# Fitting a nanobody to coenzyme PQQ synthesis protein D

This site asks a binder to cover greasy and aromatic side chains while accommodating the charged groups right beside them. The target is coenzyme PQQ synthesis protein D from Clostridia, possibly a single domain of it. All structures and binding effects described here come from computation, and none from laboratory measurement.

Target sequence: MSRVKIKDRNYLEQIPVKNPEFPWKENEQGIVTVDMVHKGLFDKLAQKLWITPKVSHIKLDRFGSFVWKQIDGSRSLIEIGILVKEEFGDKAEPLYERLAKYFDMLKNNRFVSYRKQ

Starting nanobody: EVQLQESGGGLVQAGGSLRLSCAASGRTSIIYIMGWFRQAPGKEREFVAEIIWSNGNTYYADSVKGRFTISRDNAKNTVYLQMNSLKPEDTAVYYCAAKPLLGFDYSYWGQGTQVTVSS

Computed backbone of the complex, before any changes:
Amino acid sequence: MSRVKIKDRNYLEQIPVKNPEFPWKENEQGIVTVDMVHKGLFDKLAQKLWITPKVSHIKLDRFGSFVWKQIDGSRSLIEIGILVKEEFGDKAEPLYERLAKYFDMLKNNRFVSYRKQ
Amino acid sequence: EVQLQESGGGLVQAGGSLRLSCAASGRTSIIYIMGWFRQAPGKEREFVAEIIWSNGNTYYADSVKGRFTISRDNAKNTVYLQMNSLKPEDTAVYYCAAKPLLGFDYSYWGQGTQVTVSS
């Protein structure tokens, strides 16, 4: 289980912004699918050889779909957590530990960035 | 779609060792984390170990730390759980699980393999 070090007292006050290079859509049940272009070695070869790059269509789970939709460039992680608690109740617990892990993954894989403070 | 298949379970004496394997197939390019969970009769499923696919970082439940090792073979899309110094308390059905990239929770699960540790 990944552990988030809370050395920065303002970590949860950060405001995430979606990376516009990852298109996404929502189905009728509110489940989000994010399109990811594979950019590593394949991307380099595709440019050289005029080959269409692979696109992965990644379907998010219920919690991930809800969280993704709350990322609007204005809400902090704290504010997103309040909305998650309202939507899922006790099923969200331990709320901020899970949320911090999720945003760590999003940030590290460049799905989001944080606004300047 | 990701499919997970466990193998390597069985009966072993206390103090012994087993190695579990989990082969992933299907859309394996979307896997972010692979993990092992276990469920003893009458108990809730509990976390055992996980490995982050891209960097190899591992995490363990306290109850198995120092005795169990998770590892991966990226070429075979397979993770392993080496279980040493087995105790009767380790008796459970062991499940392989995968968390996809962008996943909040583990969403792909194997069928489970029984591990029985006799005293």

Numbering is sequential along each chain and follows no antibody scheme. Every mutation is in the binder, and each variant is compared with the template, the best design up to that point.

At the start, most contacts come from the binder's CDR3. Its Leu101 and Leu102 lie against hydrophobic target residues around Ile58, its Phe104 meets the target's helices, and its Asp105 forms a salt bridge with target Arg98.

## Methionine at 102

With methionine in place of Leu102, the nanobody is predicted to bind far more weakly. The leucine nestles against the target's Val34, Ile58, Leu60 and Phe111, while its backbone hydrogen-bonds to target Tyr102. The variant has no reliable modelled pose. Methionine is also hydrophobic, so this pocket may depend on leucine's compact, branched shape. The starting design remains the template.

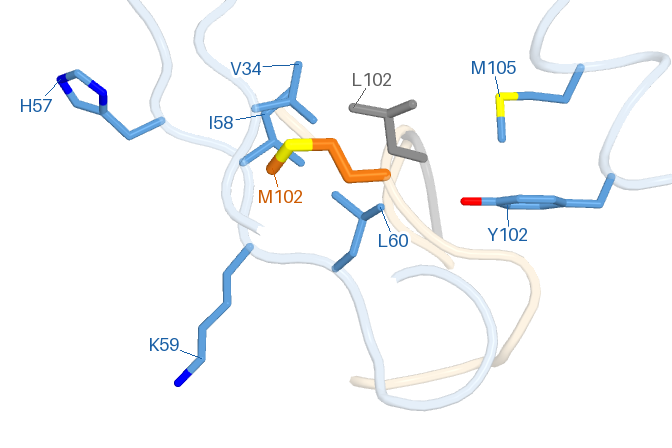
Methionine in place of Leu102, laid onto the template's pose near target Val34, Ile58 and Leu60, with the old side chain gray, the new one orange and the target blue. Only one of the repeated predictions is pictured each time, with dashes for its possible hydrogen bonds; only those that persist from model to model count as bonds in the text.

## Tryptophan at 104

Tryptophan in place of Phe104 is predicted to bind better. It keeps the backbone hydrogen bond to target Asp61 and the contacts with the target's Phe63, Arg98 and Tyr102, and trades Gly64 for Val67 and Leu99. The larger ring probably fills more of the hydrophobic space between these helices. Trp104 enters the template.

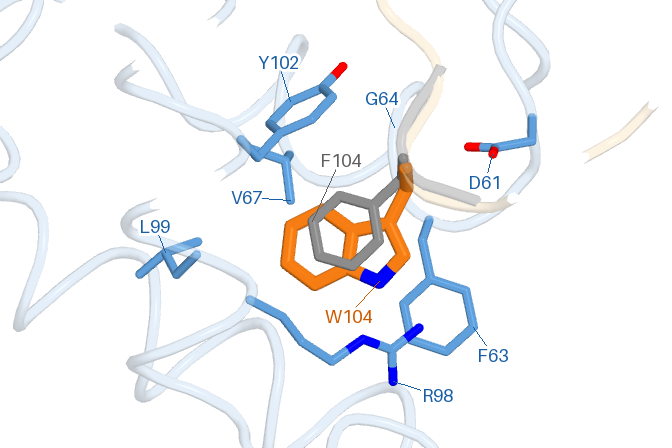
Tryptophan in place of Phe104, with target Phe63, Val67, Arg98, Leu99 and Tyr102.

## Aspartate at 32, tyrosine at 101, serine at 105

Aspartate in place of Tyr32, tyrosine in place of Leu101 and serine in place of Asp105 make predicted binding much weaker. In the template, Tyr32 of CDR1 covers target Met105, Leu101 touches the target's Met36, Ile58 and Asn109, and Asp105 pairs with target Arg98. No convincing pose emerges, and the blame cannot be divided. All three are dropped.

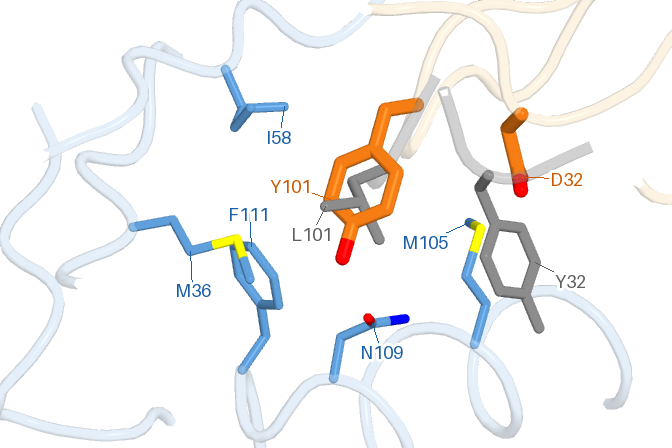
Tyrosine in place of Leu101 and aspartate in place of Tyr32, with target Met36, Ile58, Met105 and Asn109.

## Leucine at 30 and 34, asparagine at 103

The variant with leucine in place of Ile30, leucine in place of Met34 and asparagine in place of Gly103 is expected to be a stronger binder. Where glycine only grazes the target, asparagine hydrogen-bonds to the backbone of target Lys59 and Asp61 and lies against target Leu60. An amide suits such exposed backbone groups. Neither new leucine holds a lasting contact.

Elsewhere, binder Glu50 gains a salt bridge with target Lys101, though binder Lys99 also sits near that positive charge, and binder Arg27 loses its hydrogen bond to the backbone of target His57. Asn103 is the likeliest contributor but is not tested alone. All three are kept.

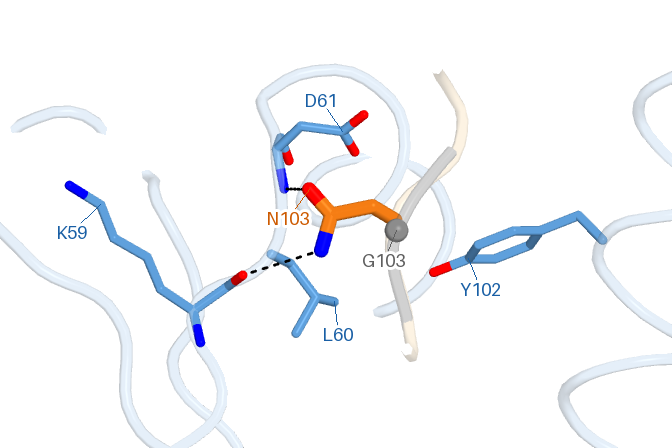
Asparagine in place of Gly103, with target Lys59, Leu60, Asp61 and Tyr102.

## Phenylalanine at 29

Phenylalanine in place of Ser29 is predicted to be harmful. Neither side chain settles against the target, but the pose shifts. Binder Leu30, Ile31 and Phe47 find new contacts, while Tyr32 leaves target Met105 and Asn103 loses its hold on target Lys59 and Leu60. Those losses may outweigh the gains. The template is unchanged.

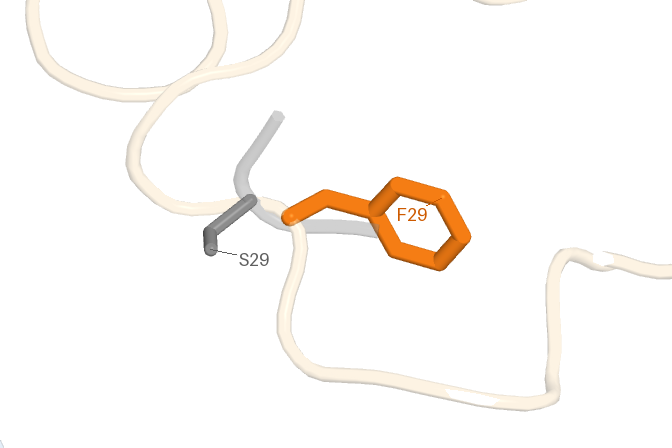
Phenylalanine in place of Ser29, with no target residue close enough to draw.

## Leucine at 32, aspartate at 50, tryptophan at 102

Combining leucine in place of Tyr32, aspartate in place of Glu50 and tryptophan in place of Leu102 is predicted to bind far worse. The model cannot place this variant reliably. Tryptophan may crowd the leucine pocket, the shorter acid may fall short of target Lys101, and target Met105 loses its aromatic partner. None is retained.

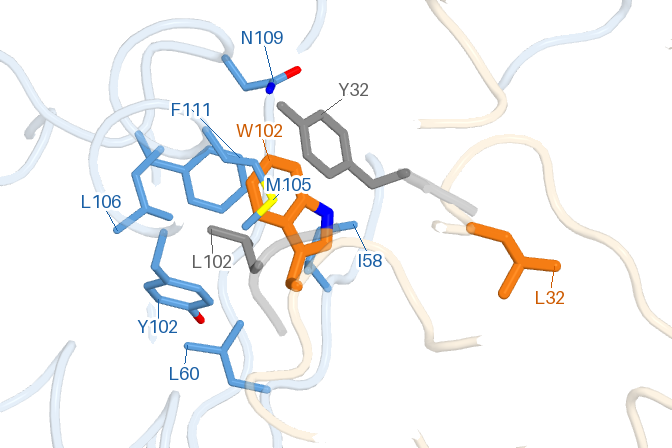
Tryptophan in place of Leu102 and leucine in place of Tyr32, with target Ile58, Leu60, Met105 and Phe111.

## Histidine at 32, tryptophan at 99, valine at 104

Predicted binding is much weaker with histidine in place of Tyr32, tryptophan in place of Lys99 and valine in place of Trp104. No dependable pose remains. Removing a positive charge near target Lys101 could be useful, but valine is probably too small to span the helices as Trp104 does, and the partner of target Met105 changes too. The template stands.

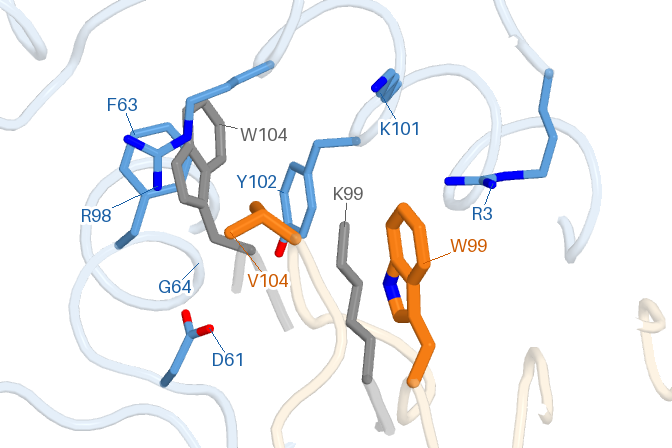
Valine in place of Trp104 and tryptophan in place of Lys99, with target Phe63, Arg98, Lys101 and Tyr102.

## Asparagine at 107

Asparagine in place of Ser107 leaves predicted binding about the same. Serine has no stable contact, whereas asparagine hydrogen-bonds to target Asp61. Such a bond may do little more than replace one with water. The template keeps serine.

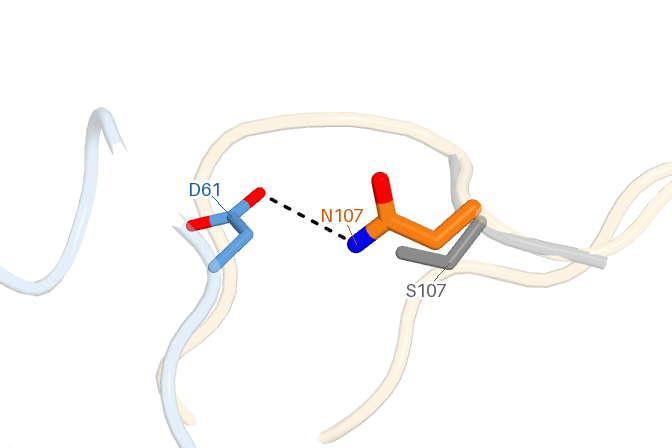
Asparagine in place of Ser107, with target Asp61.

## Serine at 32, leucine at 103, aspartate at 104

A variant carrying serine in place of Tyr32, leucine in place of Asn103 and aspartate in place of Trp104 is expected to be a far weaker binder. Its placement is uncertain. Leucine cannot make the amide's hydrogen bonds, serine offers target Met105 little surface, and aspartate would bring charge into the hydrophobic seat of Trp104. Any of these could matter, and the set is discarded.

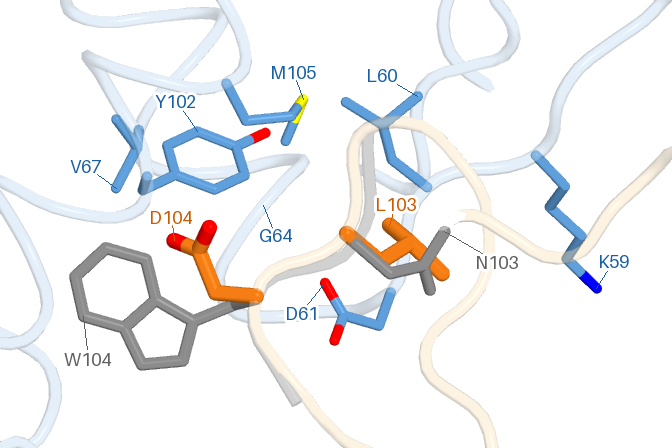
Aspartate in place of Trp104 and leucine in place of Asn103, laid onto the template's pose near target Lys59, Asp61, Val67 and Tyr102.

## Threonine at 102, histidine at 103, tyrosine at 105

Threonine in place of Leu102, histidine in place of Asn103 and tyrosine in place of Asp105 are together predicted to be very harmful. The model finds no trustworthy arrangement. Threonine is small and polar for the pocket at target Val34, histidine alters the hydrogen-bonding geometry, and tyrosine cannot form a salt bridge with target Arg98. The template is retained.

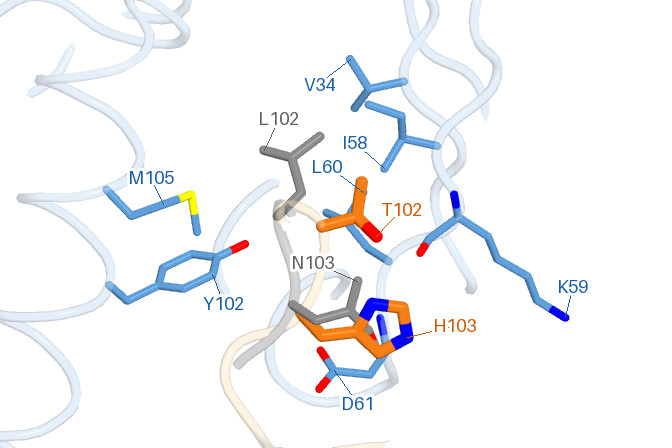
Threonine in place of Leu102 and histidine in place of Asn103, laid onto the template's pose near target Val34, Ile58, Lys59 and Asp61.

## Phenylalanine at 29, tyrosine at 33, asparagine at 107

With phenylalanine in place of Ser29, tyrosine in place of Ile33 and asparagine in place of Ser107, the nanobody is predicted to bind more tightly. Phe29 now rests on target Ser56, Tyr33 lies along target Lys101, which isoleucine only brushes, and Asn107 again bonds to target Asp61.

Alone, Phe29 is predicted to be harmful and Asn107 neutral. That points toward Tyr33, since aromatic rings pair well with lysine, although the mutations may also work only in combination. All three join the template.

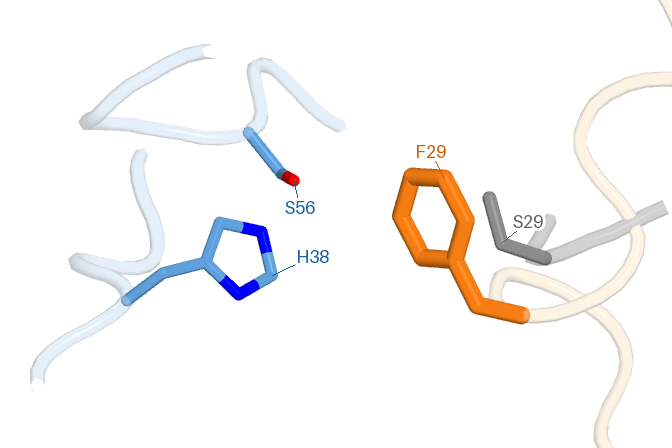
Phenylalanine in place of Ser29, with target His38 and Ser56.

## Tyrosine at 29, arginine at 33, asparagine at 105

Tyrosine in place of Phe29, arginine in place of Tyr33 and asparagine in place of Asp105 give weaker predicted binding. Tyr29 only skims target Ser56, and Arg33 loses touch with target Lys101, plausibly through repulsion. Asn105 keeps the backbone bond to target Asp61 and removes the like-charge pairing with it, but the salt bridge to target Arg98 becomes a hydrogen bond. These effects are not separated, and none of the mutations is kept.

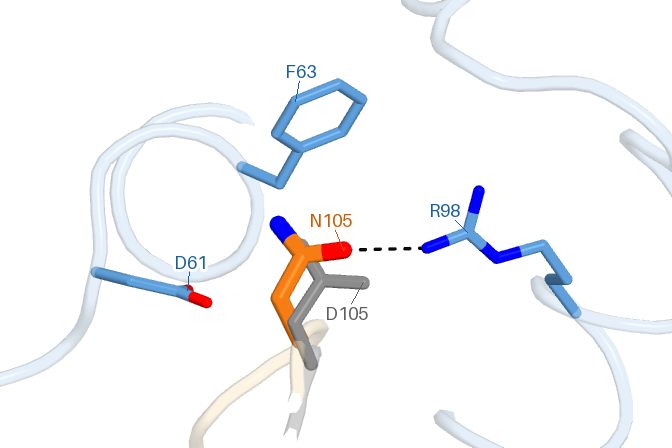
Asparagine in place of Asp105, with target Asp61, Phe63 and Arg98.

## Proline at 30, arginine at 102, valine at 103

The nanobody is predicted to bind far worse with proline in place of Leu30, arginine in place of Leu102 and valine in place of Asn103. No credible pose is found. Arginine would put a charge in the hydrophobic pocket, valine lacks the amide, and proline could bend CDR1 where Leu30 now touches target Ile58. The template stays.

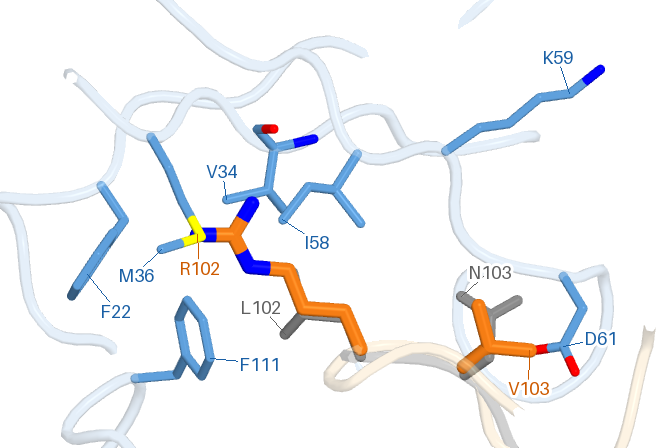
Arginine in place of Leu102 and valine in place of Asn103, laid onto the template's pose near target Val34, Ile58, Lys59 and Phe111.

## Glycine at 32, tyrosine at 103 and 107

Glycine in place of Tyr32, tyrosine in place of Asn103 and tyrosine in place of Asn107 yield what is expected to be a weaker binder. Gly32 gives up target Met105, although binder Tyr33 moves onto it. Tyr103 lies against the target's Lys59, Leu60 and Asp61 and still bonds to the Lys59 backbone, but positions 103 and 107 both lose their hydrogen bonds to Asp61. The new packing apparently fails to compensate, and the variant is set aside.

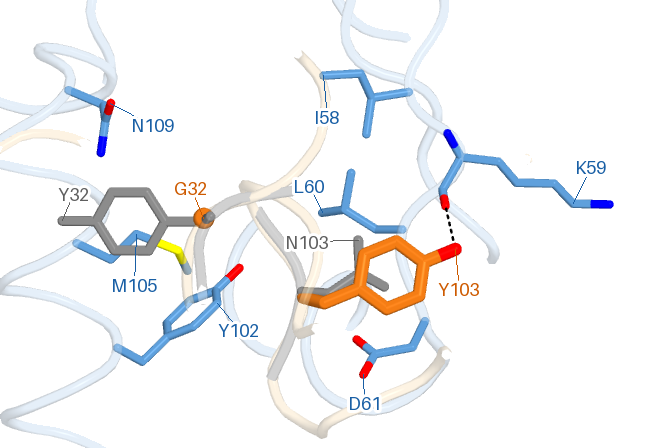
Tyrosine in place of Asn103 and glycine in place of Tyr32, with target Lys59, Leu60, Asp61 and Met105.

## Serine at 55

Serine in place of Asn55 is predicted to be harmless, with no clear gain. This CDR2 position does not engage the target with either side chain. Asn55 stays.

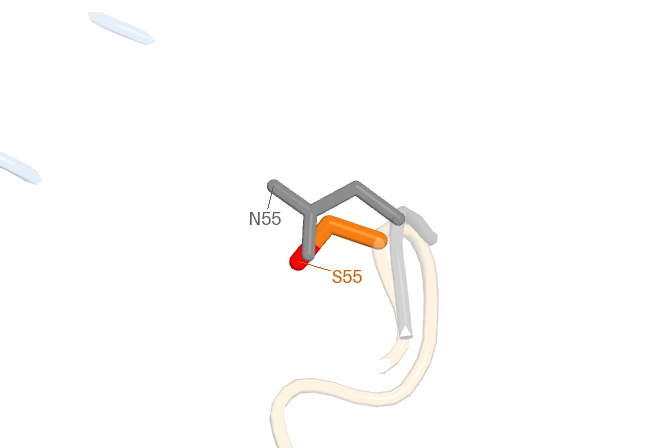
Serine in place of Asn55, with no target residue near enough to draw.

## Glutamine at 99, leucine at 100

Glutamine in place of Lys99 and leucine in place of Pro100 are jointly predicted to be helpful. Neutral glutamine removes the repulsion with target Lys101, and leucine, like proline, only brushes target Met105. Binder Glu50 gains a salt bridge with target Arg3, while binder Leu101 slips off the target's Met105 and Phe111. Better charge matching is a plausible cause, though replacing proline may also relax the loop. Both are carried forward.

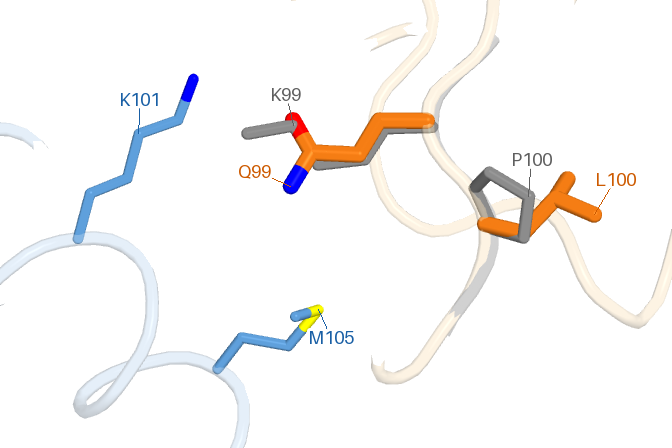
Glutamine in place of Lys99 and leucine in place of Pro100, with target Lys101 and Met105.

## Serine at 29, isoleucine at 57

With serine in place of Phe29 and isoleucine in place of Asn57, predicted binding is essentially unchanged. Position 29 loses the target's His38 and Ser56, and position 57 stays out of contact. Binder Tyr33 gains a hydrogen bond to target Arg3, Leu101 regains the target's Met105 and Phe111, and Leu102 loses target Trp68. These shifts may cancel, which suggests Phe29 is dispensable. The template is kept.

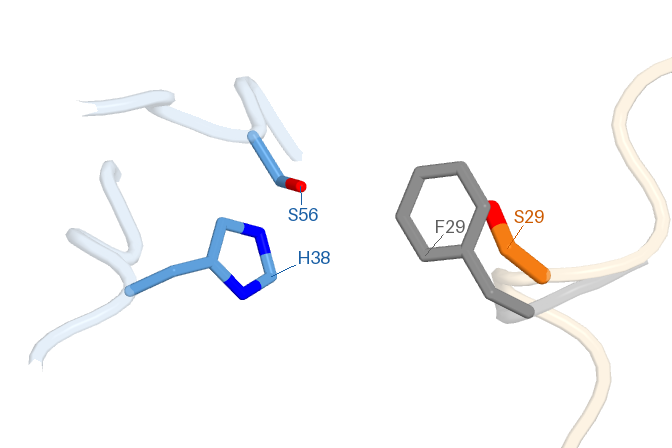
Serine in place of Phe29, with target His38 and Ser56.

## The resulting design

The best design overall is the template that acquired Gln99 and Leu100. It also carries Phe29, Leu30, Tyr33, Leu34, Asn103, Trp104 and Asn107. It is predicted to bind far better than the start, and its interface is modelled with confidence.

Final nanobody: EVQLQESGGGLVQAGGSLRLSCAASGRTFLIYYLGWFRQAPGKEREFVAEIIWSNGNTYYADSVKGRFTISRDNAKNTVYLQMNSLKPEDTAVYYCAAQLLLNWDYNYWGQGTQVTVSS

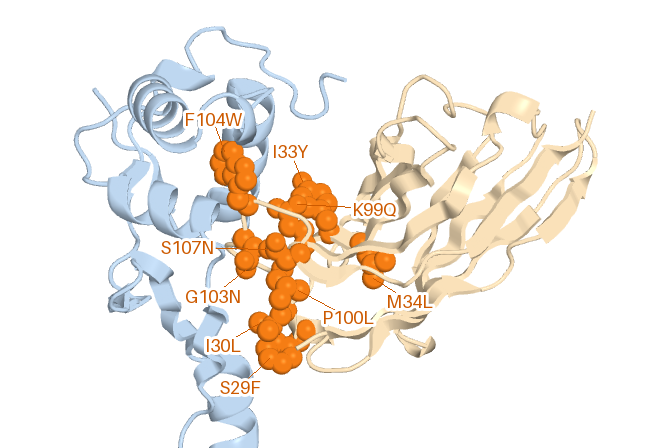
The whole final complex, with the target pale blue, the binder pale orange and side chains that differ from the start as orange spheres.

## What this target wants

The predictions favor an interface carried by binder positions 101 to 105. The clearest preferences, each shown by a single mutation, are leucine at 102, in the pocket around the target's Val34, Ile58, Leu60 and Phe111, and tryptophan at 104, against its Phe63, Val67, Leu99 and Tyr102.

Evidence from combined mutations is less certain. It favors leucine at 101 beside target Ile58, asparagine at 103 for the backbone of target Lys59 and Asp61, and aspartate at 105 for target Arg98. Tyrosines at 32 and 33 suit target Met105 and Lys101. The target's positive Arg3 and Lys101 appear best met by glutamate at 50 and a neutral residue at 99. Binder positions 55, 57 and 107 look tolerant, while a ring at 29 depends on its context.

The predictions argue against replacing Leu102, even with methionine, and more tentatively against small or charged side chains at 104, losing Tyr32 or Asn103, and placing positive charge beside target Lys101.